# Designing a helical minibinder against NusB

The binding site on the transcription antitermination protein NusB mixes several kinds of chemistry. Its helices present small and large nonpolar side chains close to both acidic and basic ones, so a binder has to cover greasy surface while accommodating charges of either sign.

Target sequence: MAEMKKTIDNKPAPKGEKKANRRGAARLAAVQALYQMDVGGAGLNDIFAEFESHWLGNEVEGDQYLPAEQAFFQDVVSGVVRDQAKLDPLIDVALAKGWPLARIDAILRAVMRAGAYELEHRKDVPARVVVSEYVDVANAFVEGEETGMVNAVLDQIARQFRADEFSRG

Starting binder, 67 residues: MARELARTVLRFLLRRFGPESLDDEEDYEEALKLFRMVMSPSGGTSPEEVKELFREFFEELKELYRR

A model of the two together, with the target as the first chain:
Amino acid sequence: MAEMKKTIDNKPAPKGEKKANRRGAARLAAVQALYQMDVGGAGLNDIFAEFESHWLGNEVEGDQYLPAEQAFFQDVVSGVVRDQAKLDPLIDVALAKGWPLARIDAILRAVMRAGAYELEHRKDVPARVVVSEYVDVANAFVEGEETGMVNAVLDQIARQFRADEFSRG
Amino acid sequence: MARELARTVLRFLLRRFGPESLDDEEDYEEALKLFRMVMSPSGGTSPEEVKELFREFFEELKELYRR
Repeated sequence: MAEMKKTIDNKPAPKGEKKANRRGAARLAAVQALYQMDVGGAGLNDIFAEFESHWLGNEVEGDQYLPAEQAFFQDVVSGVVRDQAKLDPLIDVALAKGWPLARIDAILRAVMRAGAYELEHRKDVPARVVVSEYVDVANAFVEGEETGMVNAVLDQIARQFRADEFSRG
Repeated sequence: MARELARTVLRFLLRRFGPESLDDEEDYEEALKLFRMVMSPSGGTSPEEVKELFREFFEELKELYRR
């Protein structure tokens, strides 16, 4: 509990950023789903059915459908599954020497895969923001130096996919 | 298992909403909505269990921030 309170106090308290909060939650959901598929053997259809079931059957009022976030979640999860054979070598190259992707914590591997996918395929968000968002996701699961690894990997991948966004200034 | 994930998700969400969100009814409902979105792919956790975990941990945070 004390750590949770400390974490909350350190975060800027931006009010009216519902879209950013919603997209961040969708990123977290995608990472969690990819993790479950990787370590738990869950299938893509089962993940999507479970997500849809919770959404449609919930009693939460108001805007209980988040179609943009649902579409984002489905795009990232299915995209990573489809493109993993291409994404994983890029992540391997970006990892520190002697650290193969298969030996990285499975949750961090999911973060890196989702981040790499988004950097390549969804250019509506600046690369530096995408990197920061996935570091925040990683920080929810792990503490310390491991988030630095996520940052370094995704920053290198961002520079490969989006060189035009990185000025020399 | 579900409890550890719930704690992780709530930590993530409350970092983004900030401490003041604990008293704002609109922010509470928004956080609950997002919490359910993130918890749903986990499997093995019913919609009712998800709501109860949110209430439990949210109340713990309110108690932690009480003066």

All structures here, and every gain, loss or tie in binding, come from computation and not from measurement. Each variant is built on and compared with the parent sequence, the best design up to that point. Mutations are always in the binder. Because they come in pairs, the contribution of either one can only be inferred.

## Helix 1 and the central helical surface

In silico, Phe12Tyr/Glu26Arg should not alter affinity for the target. Tyr12 lies where the phenylalanine did, against the target's Gly24, Leu28, Asp136, Val137 and Ala140, and adds a hydrogen bond to the Gly24 backbone. On helix 3, Arg26 gives up the glutamate's salt bridge to target Lys18, and the pose shifts. The changes may offset each other, or both may matter little. The parent stays.

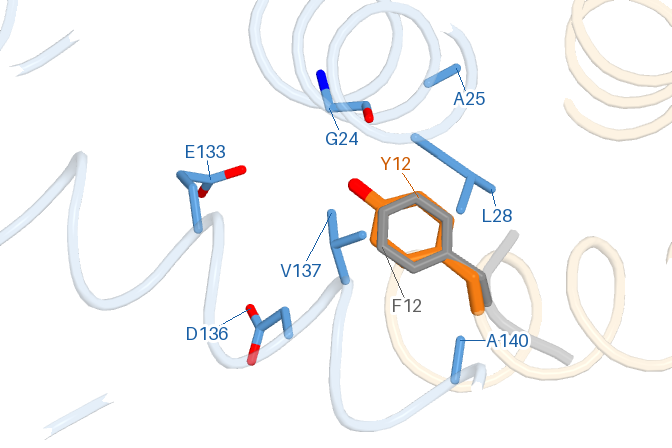
Phe12Tyr near target Gly24, Leu28, Val137 and Ala140, with the old side chain gray, the new one orange and target residues blue. In every panel, a dashed line is a polar contact in that particular model; the text goes by what most predictions agree on, which may be fewer bonds.

Introduced into this binder, Val9Leu/Arg15Lys is a predicted setback for binding. Leu9 still meets target Leu28, while Lys15 loses the arginine's packing on target Thr7 and only grazes Asn139. The binder moves, and its Val38 leaves Leu28. The longer leucine may crowd a spot that positions 9 and 38 share.

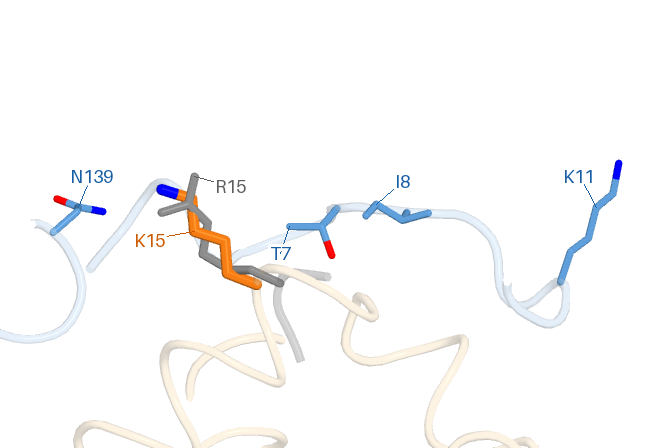
Arg15Lys with target Thr7, Ile8, Lys11 and Asn139.

For Pro41Ala/Val50Ile, the computed call is better. Pro41, in helix 3, rested on the target's Phe51 and Phe73; alanine keeps Phe73 and exchanges Phe51 for Ala29. It also restores a backbone NH, which plausibly favors the helix. Position 50, in helix 4, only brushes target His54 with either side chain, so any benefit there may be internal to the binder. This variant becomes the parent sequence.

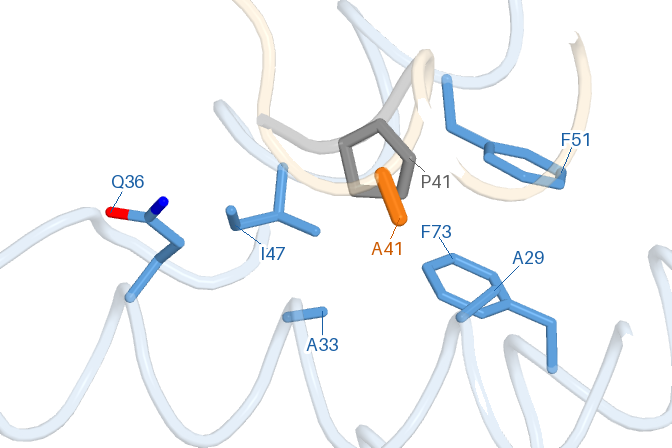
Pro41Ala among target Ala29, Phe51 and Phe73.

Set against the new parent, Thr8Ile/Arg67Gln is indistinguishable in predicted binding. Isoleucine, β-branched like threonine, covers the same target residues, Ala140 and Phe141, so the hydroxyl appears dispensable. The binder's terminal residue 67 has no lasting contact in either form. Neither mutation is kept.

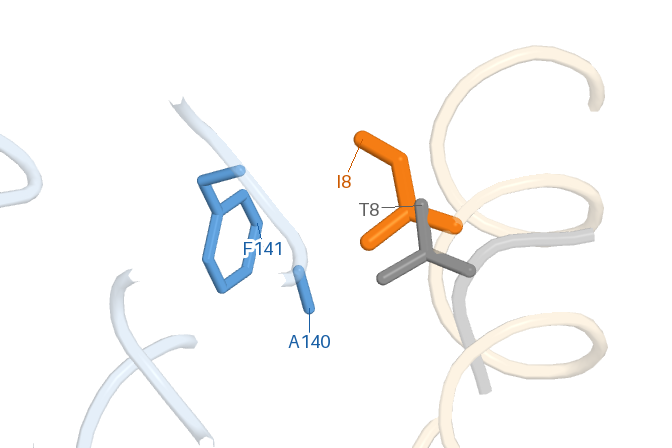
Thr8Ile beside target Ala140 and Phe141.

## Charged groups around the nonpolar center

In silico, Glu30Gln/Arg66Trp should lower affinity. Glu30, on helix 3, lies against target Lys18 and forms a salt bridge with Arg22. Glutamine still touches Arg22 but has no charge to pair with it. Since position 66 stays clear of the target, the lost ion pair is the likelier cause.

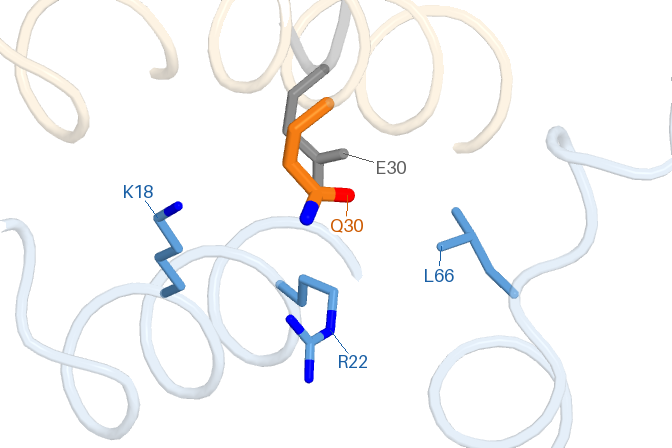
Glu30Gln with target Lys18, Arg22 and Leu66.

Arg16Leu/Ser42Tyr is also expected to set binding back. Arg16, on helix 1, forms salt bridges with the target's Glu133 and Asp136, whereas leucine merely leans on Asn21. On helix 3, Tyr42 contacts target Gln36 in place of Gln32. Leaving the acidic patch without its partner is a plausible cost, although the tyrosine may contribute.

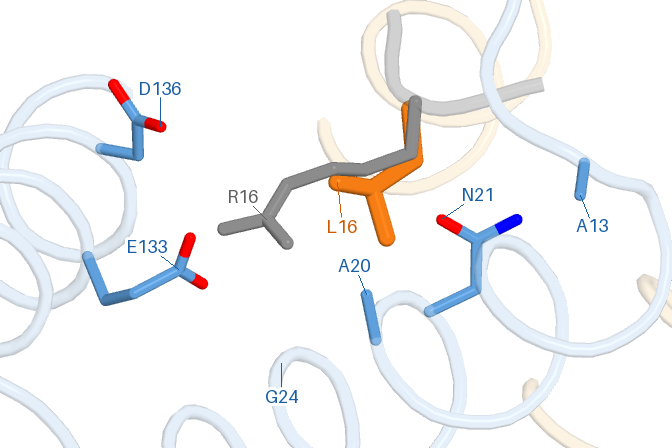
Arg16Leu near target Asn21, Glu133 and Asp136.

For Leu5Phe/Lys33Ile, the computed call is no difference. Phe5 takes over the leucine's packing on target Gln32 and Phe141. Ile33 keeps the target's Gln64 and Leu66 but loses Trp55 and the polar bonds to Asp63. It also removes a positive charge from beside target Arg22, which may compensate. The parent is retained.

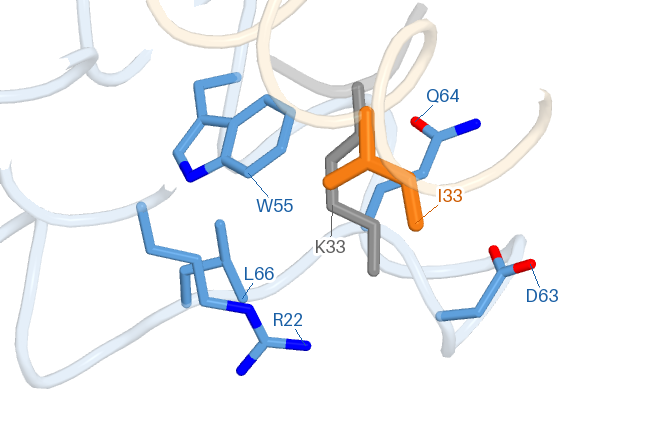
Lys33Ile with target Arg22, Trp55, Asp63, Gln64 and Leu66.

Compared with the parent, Arg16Ser/Glu30Ile shows far inferior modelled binding. Ser16 touches target Asn21 and leaves Glu133 and Asp136 unpaired, while Ile30 hardly reaches Arg22. The pose shifts. Losing charge pairing on both helices at once probably explains the size of the drop.

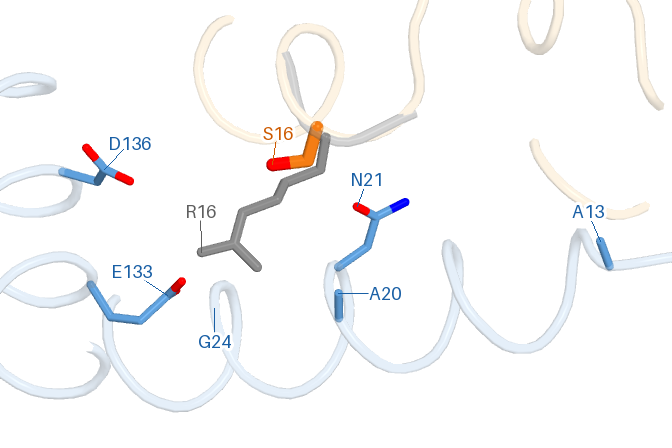
Arg16Ser near target Asn21, Glu133 and Asp136.

## Close packing along helices 3 and 1

In silico, Leu34Tyr/Arg67Lys should lower affinity sharply. Leu34 fits against the target's Asn21, Arg22 and Ala25. Tyrosine keeps these and extends to Leu66, but binder Glu30 comes away from Lys18. With residue 67 still out of contact, the ring may be too bulky for this spot, though the contacts alone hardly account for so large a loss.

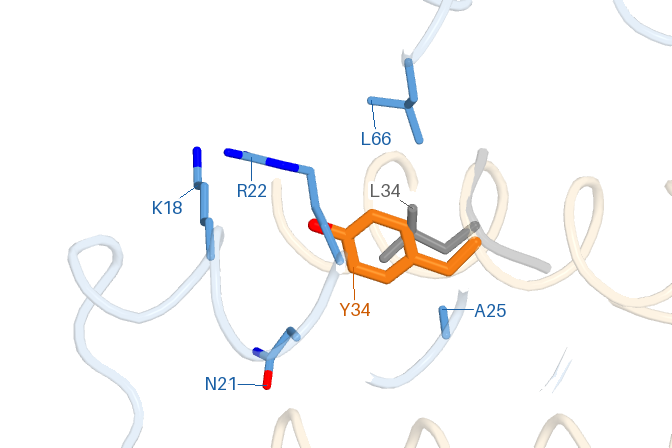
Leu34Tyr among target Asn21, Arg22, Ala25 and Leu66.

Introduced into the parent, Phe12Pro/Arg16Lys is a severe predicted setback. Of the broad surface under Phe12, proline retains only target Ala140, and it is likely to distort helix 1. Lys16, though positive, settles on target Asn21 without bridging to Glu133 or Asp136. Either change could be costly.

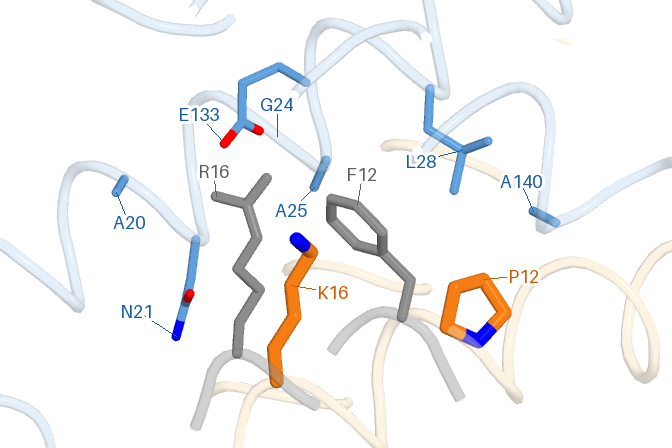
Phe12Pro and Arg16Lys with target Asn21, Gly24, Leu28, Glu133 and Ala140.

For Glu30Asp/Ile50Val, the computed call is worse. The shorter aspartate pairs with target Lys18 instead of Arg22, and binder Leu34 loses touch with Asn21. Val50 undoes an earlier mutation and still only skims target His54. Reach may matter as well as charge at position 30, but the reversion could also be responsible.

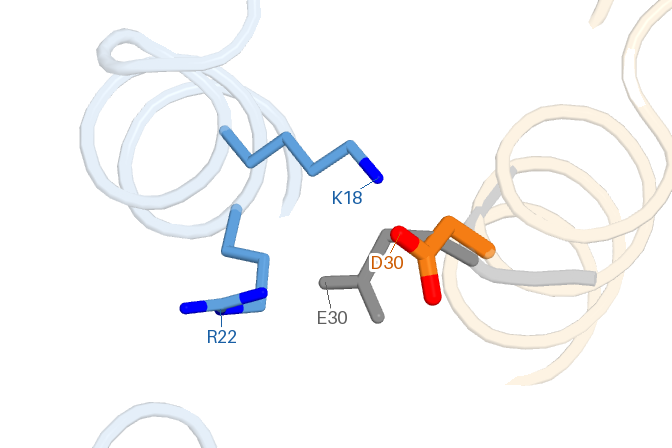
Glu30Asp with target Lys18 and Arg22.

Against the parent, Thr8Trp/Val9Gln is far inferior in predicted binding. Trp8 keeps target Phe141 but loses Ala140. Gln9 stays on Leu28 and gains a hydrogen bond to Gln32, yet binder Phe12 leaves Gly24 and Val38 leaves Ala29. The larger side chains seem to disturb their neighbors' packing, and the glutamine brings a polar group to a nonpolar patch.

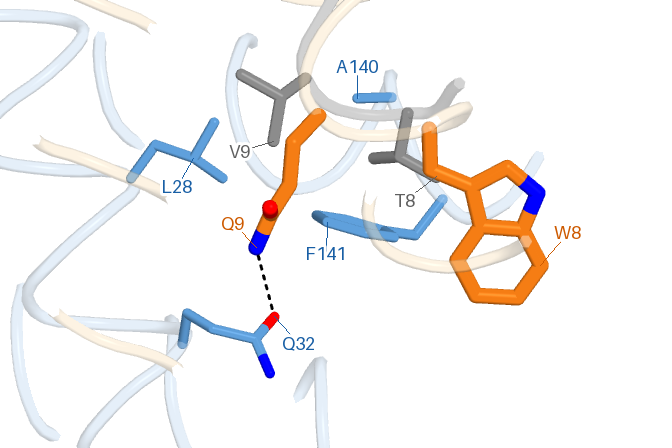
Thr8Trp and Val9Gln with target Leu28, Gln32, Ala140 and Phe141.

In silico, Glu30Lys/Arg36Gln should greatly lower affinity. Lys30 abandons target Lys18 and Arg22, making only glancing contact with Pro14, Glu17 and Tyr65, and the pose changes. Position 36 barely meets the target before or after. Repulsion from the basic patch is the natural inference, and it fits the losses in the other variants that replace Glu30.

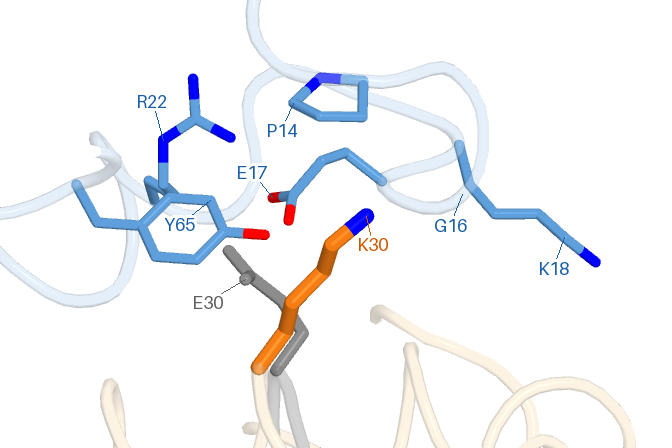
Glu30Lys near target Pro14, Glu17, Lys18, Arg22 and Tyr65.

Arg15Tyr/Val38Lys is likewise a major setback in the prediction. The complex cannot be placed reliably, so the new contacts are unknown. In the parent, Arg15 just brushes the target, whereas Val38 nestles against Ala25, Leu28 and Ala29. Forcing a long, charged side chain into that nonpolar spot is the more probable cause.

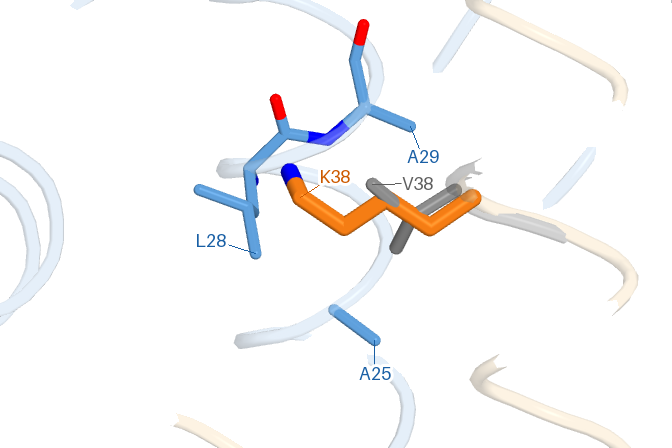
Val38Lys, laid onto the parent's pose, with target Ala25, Leu28 and Ala29.

## The rim of the interface

For Arg11Gln/Ser21Ala, the computed call is no difference. Gln11 drops the arginine's hydrogen bond to the backbone of target Ala140, and position 21, in helix 2, remains out of contact. Salt bridges appear from binder Arg15 to Asp136 and from binder Glu26 to Lys18, perhaps covering the loss. The parent is unchanged.

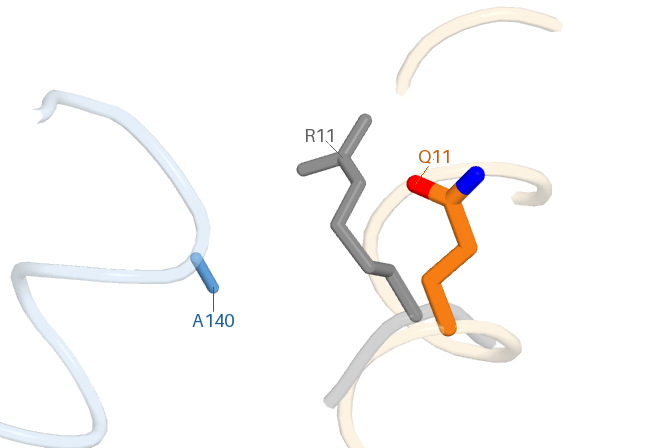
Arg11Gln beside target Ala140.

Set against the parent, Asp27Gln/Ser42Arg is superior in modelled binding. Asp27, on helix 3, had no stable contact, and glutamine only grazes target Ala13. Arg42 lies on target Gln32, as serine did. The longer side chain may cover more surface, but the contacts offer no clear explanation. Both mutations pass into the new parent sequence.

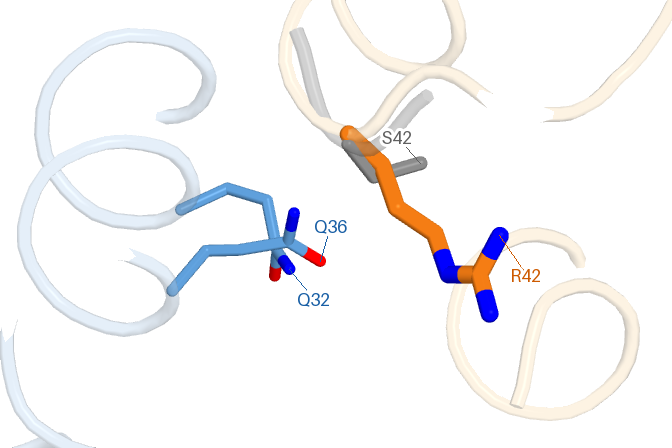
Ser42Arg with target Gln32 and Gln36.

In silico, Glu26Trp/Arg36Ala should lower affinity. Glu26 sits at the fringe of target Lys18, and tryptophan finds no lasting partner. Ala36 gains packing on target Val60, but binder Met37 loses Glu69 and Ser40 loses His54. Helix 3 may be seated less well, although neither mutation can be singled out.

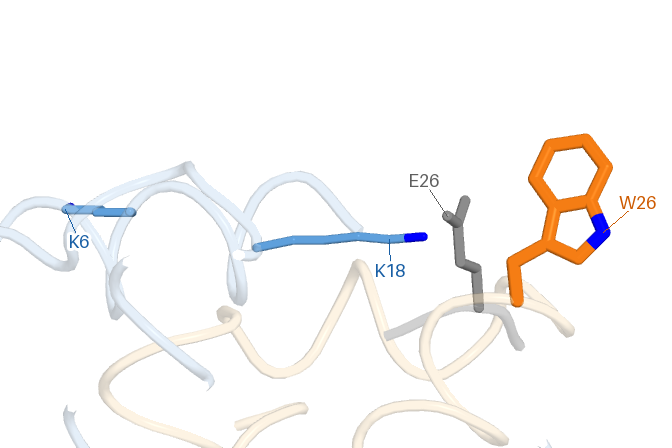
Glu26Trp with target Lys6 and Lys18.

Introduced into this parent, Thr8Ile/Arg36Ser is a neutral change for predicted binding. Ile8 again matches threonine on target Ala140 and Phe141, and neither arginine nor serine at position 36 holds a contact. The parent stands.

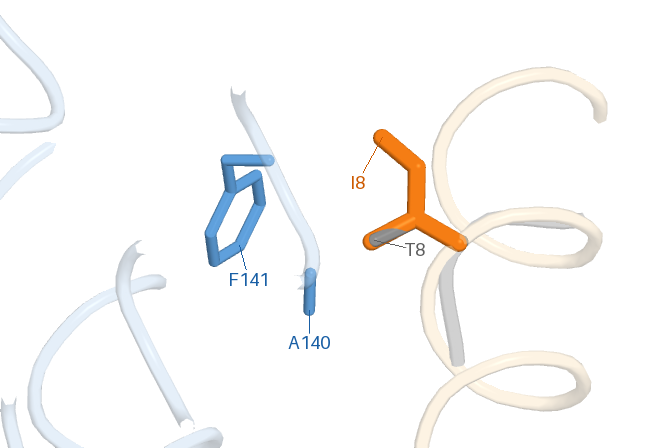
Thr8Ile against target Ala140 and Phe141.

## The assembled interface

The best design overall is Asp27Gln/Pro41Ala/Ser42Arg/Val50Ile. It has a confidently modelled interface and is predicted to bind better than the starting binder.

Final sequence: MARELARTVLRFLLRRFGPESLDDEEQYEEALKLFRMVMSARGGTSPEEIKELFREFFEELKELYRR

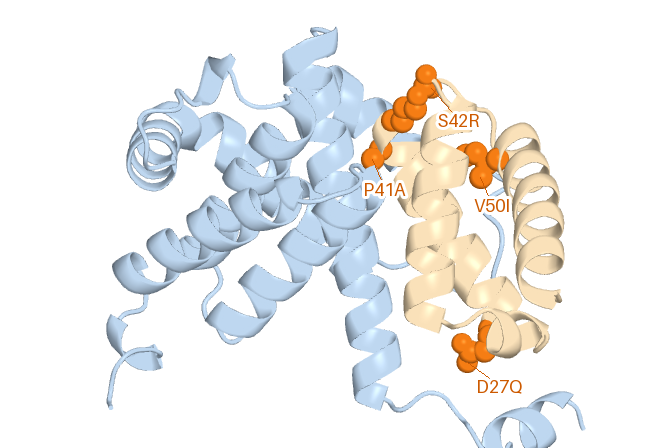
The final complex, with the target pale blue, the binder pale orange and side chains that differ from the start as orange spheres.

## What NusB wants from a binder

The predictions favor a closely fitted nonpolar center on binder helices 1 and 3. Position 12 suits an aromatic ring, phenylalanine or tyrosine, spanning target Gly24, Leu28, Val137 and Ala140. They favor compact valines at 9 and 38 around target Leu28, leucine at 34 against Ala25, and threonine or isoleucine at 8. Met37, never varied, covers target Ala25, Ala26 and Phe51.

Around that center, the predictions favor complementary charges with enough reach: Arg16 for the target's Glu133 and Asp136, and Glu30 for its Lys18 and Arg22. Ala41 with Ile50, and Gln27 with Arg42, are favored as pairs. Binder positions 5, 11, 21, 33 and 67 appear more tolerant.

The changes to avoid, judging from the paired mutations, are added bulk at 8, 9 or 34, proline at 12, a charge at 38, and replacement of Arg16 or Glu30, even by a shorter residue of the same charge. An extra hydrogen bond or contact does not reliably improve predicted binding, especially when neighboring packing is lost.